Interviewer: The target is a PqqD family protein of the HPr-rel-A system, from Aromatoleum.

Target sequence: MTLSVLHGRAFVFSPQWRDEGVSVLFDSNSGDYWLLSPLAREIVRHATEAGPADASAMIRHVGTQAVVLDGVDSGEATIRRVIDELVQLSILAHT

Starting minibinder: QRRIRVYLGDNSAAIEFDDGRRIYFVGLSAAIRELKALIALALEGADPSVEALIKALDAVVAQSKDPTIKRLAQELKRRLSQ

The two are predicted to dock like this:
Amino acid sequence: MTLSVLHGRAFVFSPQWRDEGVSVLFDSNSGDYWLLSPLAREIVRHATEAGPADASAMIRHVGTQAVVLDGVDSGEATIRRVIDELVQLSILAHT
Amino acid sequence: QRRIRVYLGDNSAAIEFDDGRRIYFVGLSAAIRELKALIALALEGADPSVEALIKALDAVVAQSKDPTIKRLAQELKRRLSQ
């Protein structure tokens, strides 16, 4: 199963995007506005850069980094749930 | 008075405005969880609005000890004042 950024989004990262606490992402096409934790931002960044990316590989990679990124010792199931919520919110899509 | 709709997920939240635009919150970090929880608590009233959200964000700016949360609350408030 692969993940990609939802087609048609024109994301603009805010100047605060390097803030280690939260990143701000703006979609100029919809006017929607996202506040992403470092973990959520890394997921979106990976999907953007890789295009269609293997979701299982992403979950394993992000799972090993969750303590460093968001300060939470989370299992792969929790990371998968965050990805599922990003899909439900129309940031990402399954391909 | 402009109405809003608030959605709460396990690791996310969304605020939807009358024009259909949304502000989303996603992640496991303490900043995201605390901001989400403070907004949800402040908007427990029966009729949430942009004005009520701004008041909740003002309270966050005044009371939070976390500079990241304060900065985000100020940025959200600025956006809502558009």
């Amino acid at each position: 199963m692969t993940l990609s950024v939802l087609h048609g989004r024109a994301f603009v990262f805010s100047p605060q995007w390097r803030d280690e606490g939260v990143s701000v992402l703006f979609d100029s096409n919809s006017g929607d506005y996202w506040l992403l934790s470092p973990l959520a931002r890394e997921i979106v960044r990976h999907a953007t850069e890789a295009g269609p990316a293997d979701a299982s590989a992403m979950i394993r990679h992000v799972g090993t980094q969750a303590v460093v990124l968001d300060g939470v010792d989370s299992g792969e199931a929790t990371i998968r749930r965050v990805i599922d919520e990003l899909v439900q919110l129309s940031i990402l899509a399954h391909t | 008075q402009r109405r809003i709709r608030v959605y709460l997920g396990d690791n996310s939240a969304a605020i939807e405005f009358d024009d259909g635009r949304r502000i989303y919150f996603v992640g496991l970090s303490a900043a995201i969880r605390e901001l989400k929880a403070l907004i949800a608590l402040a908007l427990e009233g029966a009729d949430p609005s942009v004005e009520a959200l701004i008041k909740a964000l003002d309270a966050v700016v005044a009371q939070s000890k976390d500079p990241t949360i304060k900065r985000l609350a100020q940025e959200l408030k600025r956006r809502l004042s558009q």

Designer: Every structure and binding effect discussed here is computed rather than measured.

Interviewer: The first trial mutates the binder with N11H and Y24S. N11 touches the target's V82 and hydrogen-bonds to E85, while Y24 lies against D32, W34 and L89 and pairs backbones with Y33 and L35. Is affinity likely to rise or fall?

Designer: It is likely to fall sharply. No reliable bound arrangement emerges, so neither mutation can be singled out. The starting design remains the reference.

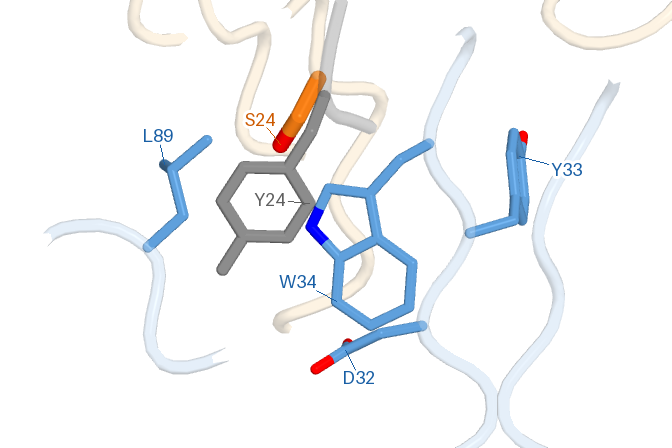
Binder mutation Y24S near target D32, Y33, W34 and L89, with the old side chain gray, the new one orange and target residues blue. Throughout, dashed lines are the polar contacts of just the one model drawn; a bond that most other predictions lack is treated as absent in the text.

Interviewer: Assume V26N, S29K and R71Y. V26 nestles against the target's L36, A40 and L86, S29 hydrogen-bonds to D70, and R71 forms a salt bridge with D19. Is binding predicted to drop?

Designer: Yes, steeply, and the binder's placement becomes uncertain. A polar asparagine may suit that greasy patch poorly, though the other mutations could contribute.

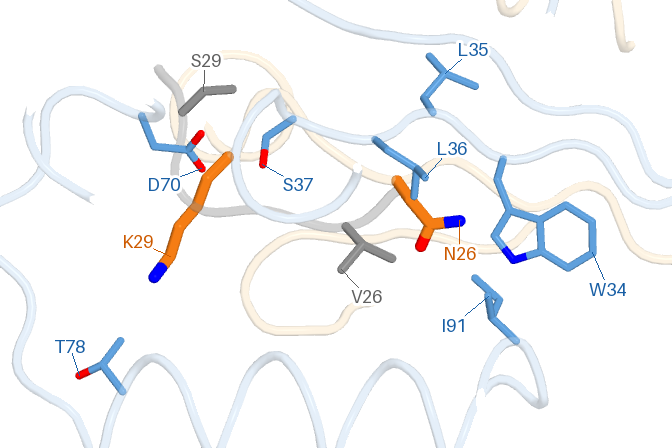
V26N and S29K, laid onto the earlier pose, near target L36, S37 and D70.

Interviewer: G9 only grazes the target's E85, and F25 rests on L35. After G9D and F25A, how well does the binder bind?

Designer: Probably far less well, with no dependable complex. Aspartate may repel E85, and alanine would leave L35 less covered.

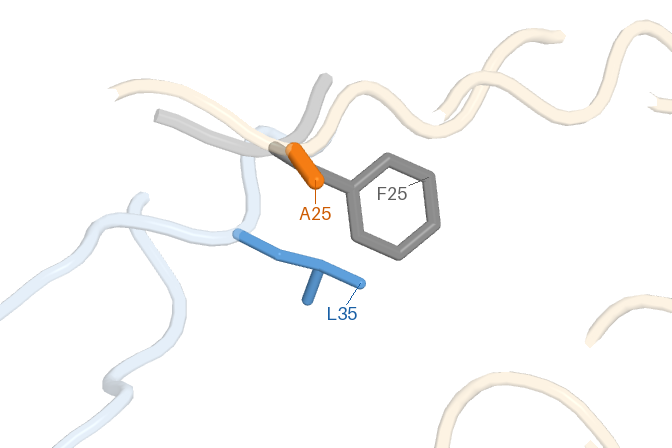
F25A beside target L35.

Interviewer: I23 touches the target's Y33, and L28 sits among L39, D70, V72, T78 and V82. Would I23P with L28F gain or lose affinity?

Designer: A large loss is likely, and the docking is unresolved. Proline can disrupt a strand, and phenylalanine may crowd the leucine's niche.

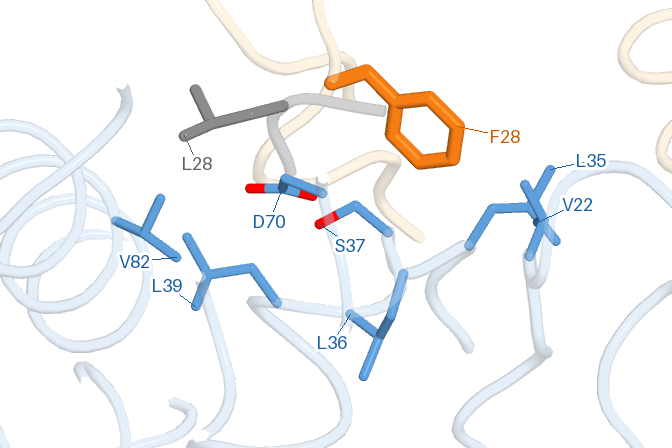
L28F near target L39, D70 and V82.

Interviewer: Suppose L28E joins D10E and R79I. D10 forms a salt bridge with the target's R81, and R79 leans on Y33. Does predicted binding drop?

Designer: Yes, it drops. I79 still touches Y33, but E10 has no lasting contact, E28 only brushes the target, and the binder's N11 loses V82 and E85. A charge probably fits poorly in the largely nonpolar niche around position 28.

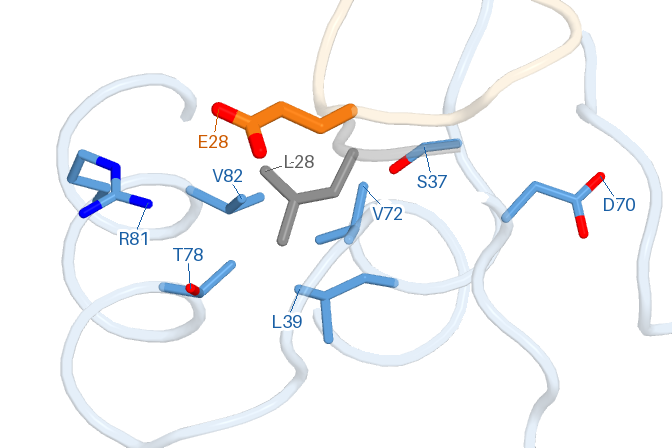
L28E near target S37, V72 and R81.

Interviewer: Next come N11Y, V26I and A59R. N11 meets the target's V82 and E85, V26 meets L36, A40 and L86, and A59 has no regular partner. How does this variant bind?

Designer: Probably better than before. Y11 spreads across T78, R81, V82 and E85 and hydrogen-bonds to R81, while I26 adds W34. R59 stays off the interface. Extra buried surface may explain the gain, and all three mutations enter the new reference.

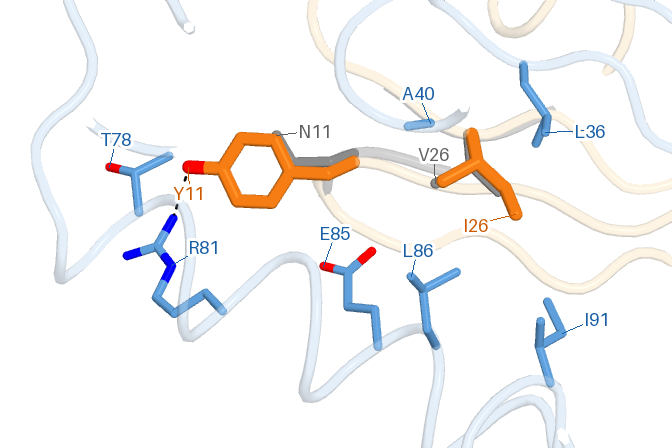
V26I and N11Y near target L36, A40, T78, R81, E85 and L86.

Interviewer: What about Y11F, I26V and L28P? Y11 and I26 hold those same contacts, and L28 fills its niche by the target's L39 and V82. Gain or loss?

Designer: Likely neither; affinity probably holds. F11 lacks the bond to R81 but still covers T78, R81 and V82. V26 gives up W34, and P28 keeps most of the niche. Nonpolar coverage seems to matter more than the hydroxyl. The reference stays.

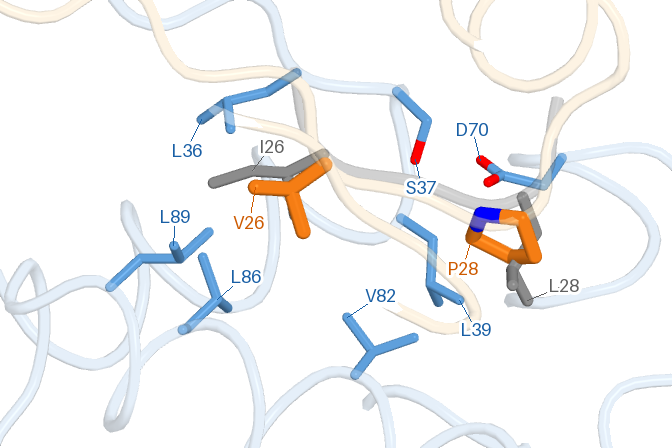
I26V and L28P near target L36, L39, D70 and L86.

Interviewer: Assume Y24G and A46G. Y24 now touches the target's D32, W34, L89 and I91, while A46 makes no steady contact. Is binding predicted to drop?

Designer: No, it's predicted to rise greatly. G24 keeps the backbone bonds to Y33 and L35, and the binder's A14 and R22 now reach W34 and D32, respectively. Removing the ring may let the surfaces settle closer, although A46G could contribute. Serine here accompanied a loss, so either smallness alone is insufficient or N11H was responsible. Both glycines carry forward.

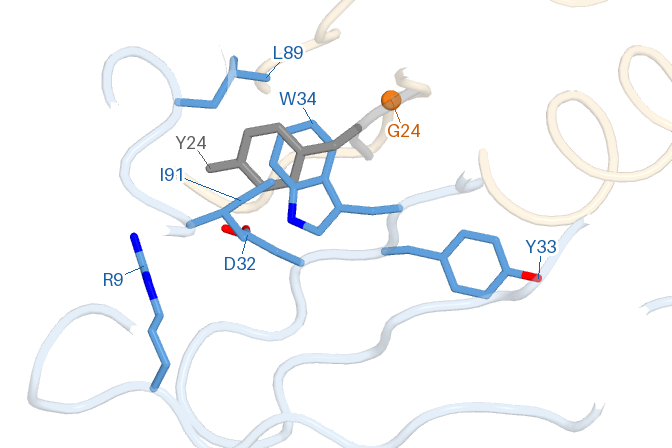
Y24G near target D32, Y33, W34, L89 and I91.

Interviewer: In this reference, I26 touches the target's W34, L36, A40, L86 and L89. R71 lies on W17 and forms a salt bridge with E20. How is binding after I26D and R71F?

Designer: Probably much weaker, with no trustworthy placement. As with asparagine, a polar group at 26 may be costly to bury, but both trials also change position 71.

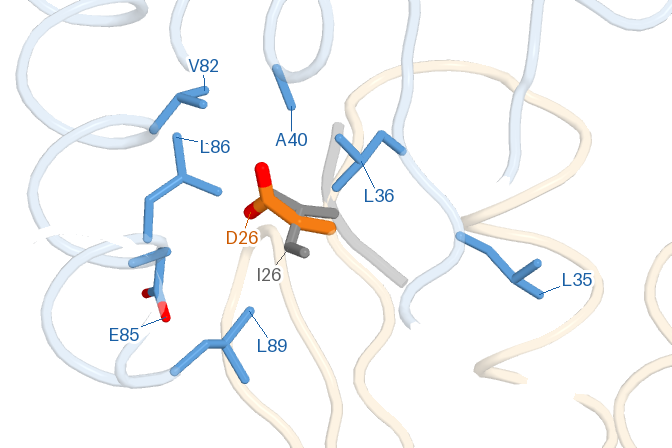
I26D near target L36, A40, E85, L86 and L89.

Interviewer: Consider S29T and R71E. S29 bonds to the target's D70, and R71 has W17 and E20. Which way does affinity go?

Designer: It likely goes down. T29 trades D70 for E20 and S37, and E71 keeps W17 without the salt bridge. The binder's L28 also loses L39, and L72 loses L35, suggesting a looser fit.

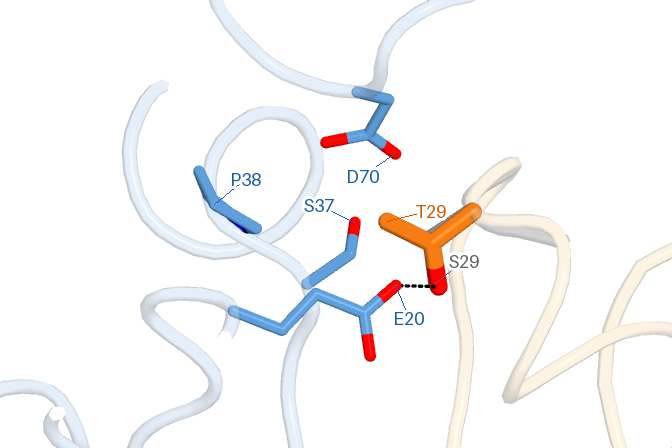
S29T near target E20, S37 and D70.

Interviewer: Suppose G24Y and L72M. G24 pairs backbones with the target's Y33 and L35, and L72 sits against W17, V22 and L35. Should binding drop?

Designer: Yes, a large drop is predicted. Y24 regains its old contacts and adds hydrogen bonds to the target's R9 and D32, but the binder's A14 loses W34, and M72 retains only V22. This fits the idea that bulk at 24 obstructs a close approach, though methionine may share the cost.

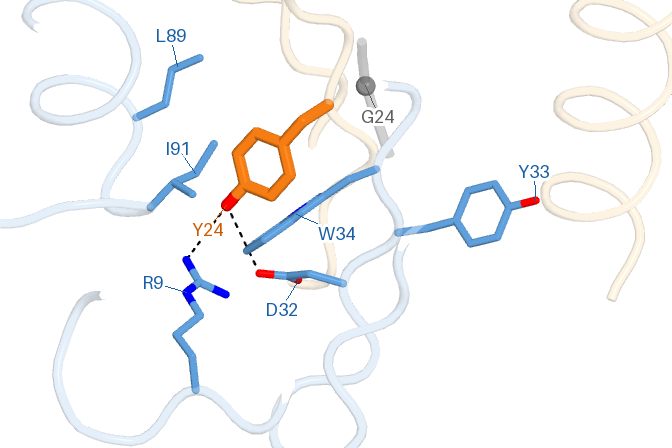
G24Y near target R9, D32, W34, L89 and I91.

Interviewer: S12 hydrogen-bonds to the target's E85. E75 touches W17, Y33 and L35 and bonds to Y33. After S12Y and E75L, how is binding?

Designer: Probably about the same. Y12 rests on E85 and L89, and L75 keeps all three neighbours. Nonpolar contact may offset the lost hydrogen bonds. Neither mutation is kept.

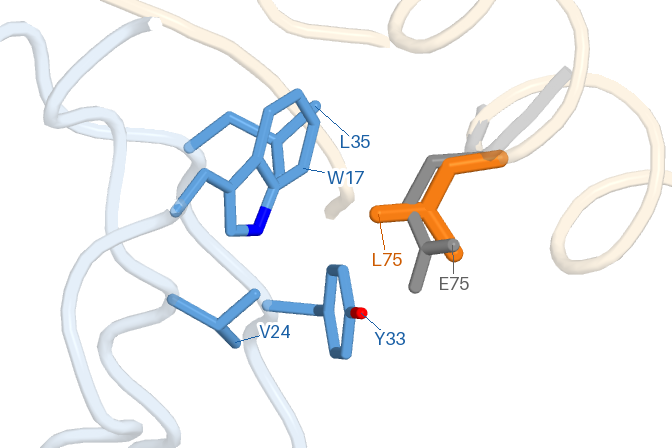
E75L near target W17, Y33 and L35.

Interviewer: A14 touches the target's W34, and R71 still has W17 and E20. Do A14G and R71L gain or lose affinity?

Designer: They likely lose a great deal. Neither new residue keeps a steady contact, so both tryptophans lose a partner. Glycine may also loosen the binder's strand.

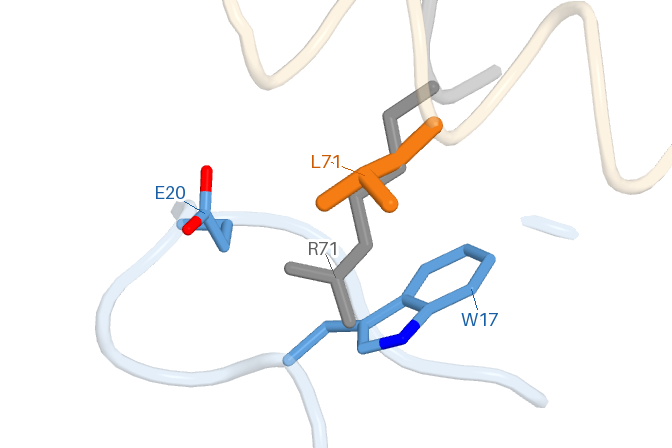
R71L near target W17 and E20.

Interviewer: Assume L72F and R79Y. L72 contacts the target's W17, V22 and L35, and R79 contacts Y33. Is a drop expected?

Designer: Yes, a large one. Y79 stays on Y33, but F72 touches only L35, and the binder's E75 loses Y33 and L35. The added bulk may push this helix out of place.

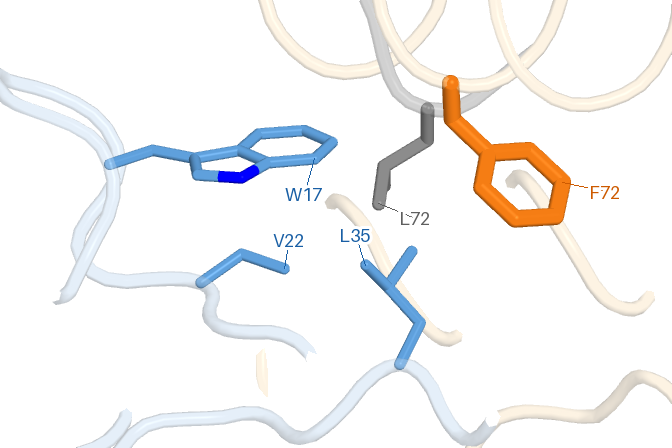
L72F near target W17, V22 and L35.

Interviewer: Now R22Y and I69L. The binder's R22 touches the target's D32 and W34, with a salt bridge to D32 and a bond to L89's backbone, and sits near R9. I69 has no regular target contact. How does the variant bind?

Designer: Probably better. Y22 keeps D32, W34 and the backbone pairing with Y33, while the binder's I26 shifts toward V82 and E85. Relief from repulsion by the target's R9 may outweigh the lost polar bonds. L69 stays off the interface but could act through the fold. Both join the reference.

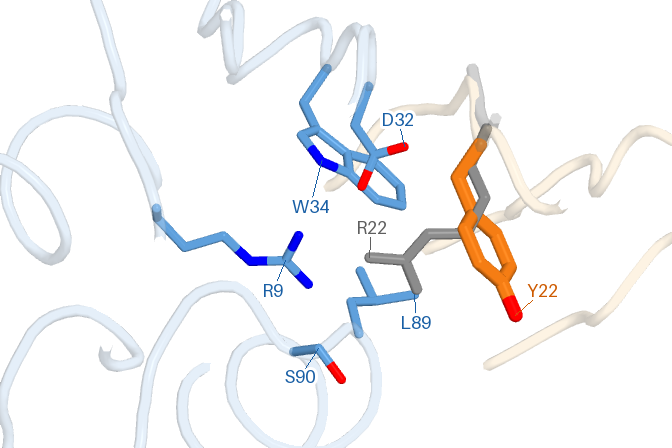
R22Y near target R9, D32, W34 and L89.

Interviewer: Take Y11D with G24R. Y11 covers the target's T78, R81 and V82, and G24 pairs with Y33 and L35. Is affinity gained or lost?

Designer: Likely lost, and heavily, with no credible docking. Aspartate replaces the ring with a negative charge near E85, and arginine may crowd position 24.

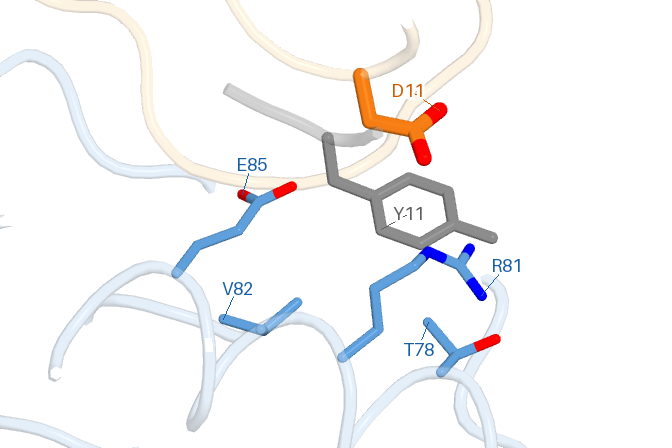
Y11D near target T78, R81, V82 and E85.

Interviewer: Suppose A13E and L72I. A13 just skims the target's W34, and L72 meets W17, V22 and L35. Does predicted binding drop?

Designer: Yes, severely, and the complex is too uncertain to show why. Methionine, phenylalanine and isoleucine at 72 all accompany large losses, hinting that leucine's shape matters, but none is tested alone.

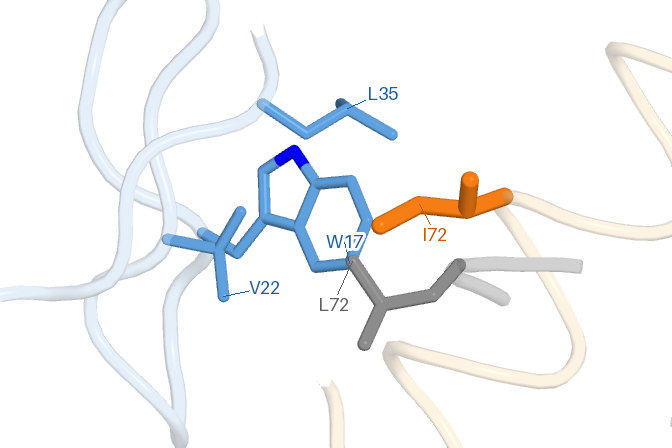
L72I, laid onto the earlier pose, near target W17, V22 and L35.

Interviewer: A30 hardly reaches the target's D70, and R71 now touches only W17. After A30E and R71A, how is binding?

Designer: Probably about as good as before. E30 remains marginal and A71 still touches W17. Arginine seems dispensable here, so earlier losses involving position 71 may owe much to the accompanying mutations. The reference is unchanged.

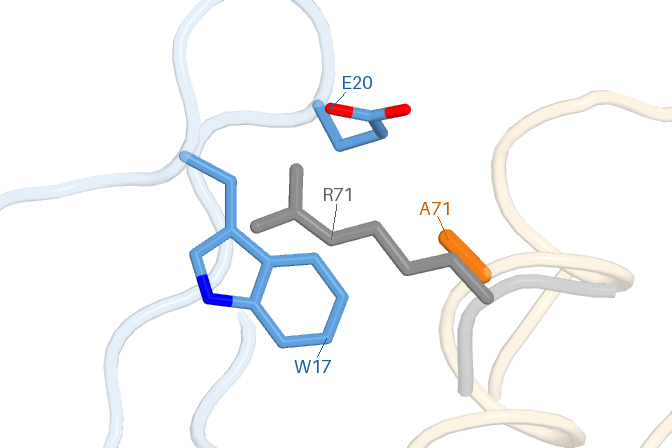
R71A near target W17 and E20.

Interviewer: Which design is best overall?

Designer: The one carrying N11Y, R22Y, Y24G, V26I, A46G, A59R and I69L. Its modelled interface is confident, and it is predicted to bind far better than the start.

Final sequence: QRRIRVYLGDYSAAIEFDDGRYIGFIGLSAAIRELKALIALALEGGDPSVEALIKALDRVVAQSKDPTLKRLAQELKRRLSQ

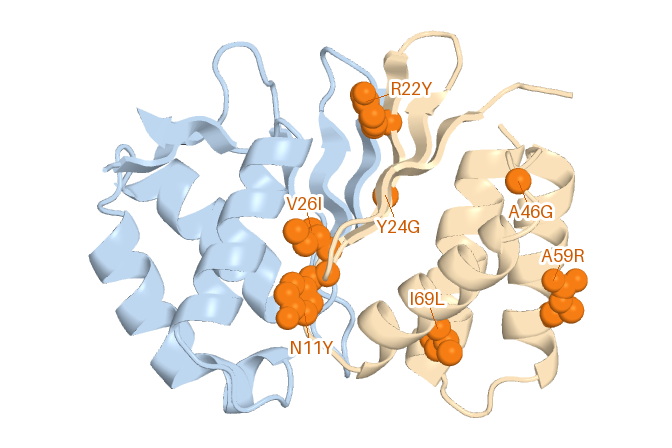
The final complex, with the target pale blue, the binder pale orange and side chains that differ from the start as orange spheres.

Interviewer: What does this target want from a binder?

Designer: The predictions favor a strand, at binder positions 22 to 26, that pairs its backbone with the target's Y33, L35 and S37. Along it they favor tyrosine at 22, glycine at 24 and isoleucine or valine at 26, with the binder's A14 resting on the target's W34.

On one side, they favor an aromatic ring at 11 over the target's T78, R81 and V82, and leucine or proline at 28. On the other, they favor leucine at 72 against the target's W17, V22 and L35. Positions 12, 30, 71 and 75 tolerate some change.

They disfavor polar or charged residues at 26, acids at 11 or 28, bulk at 24, proline at 23 and reshaping position 72. Since mutations always come in groups, each of these preferences is an inference.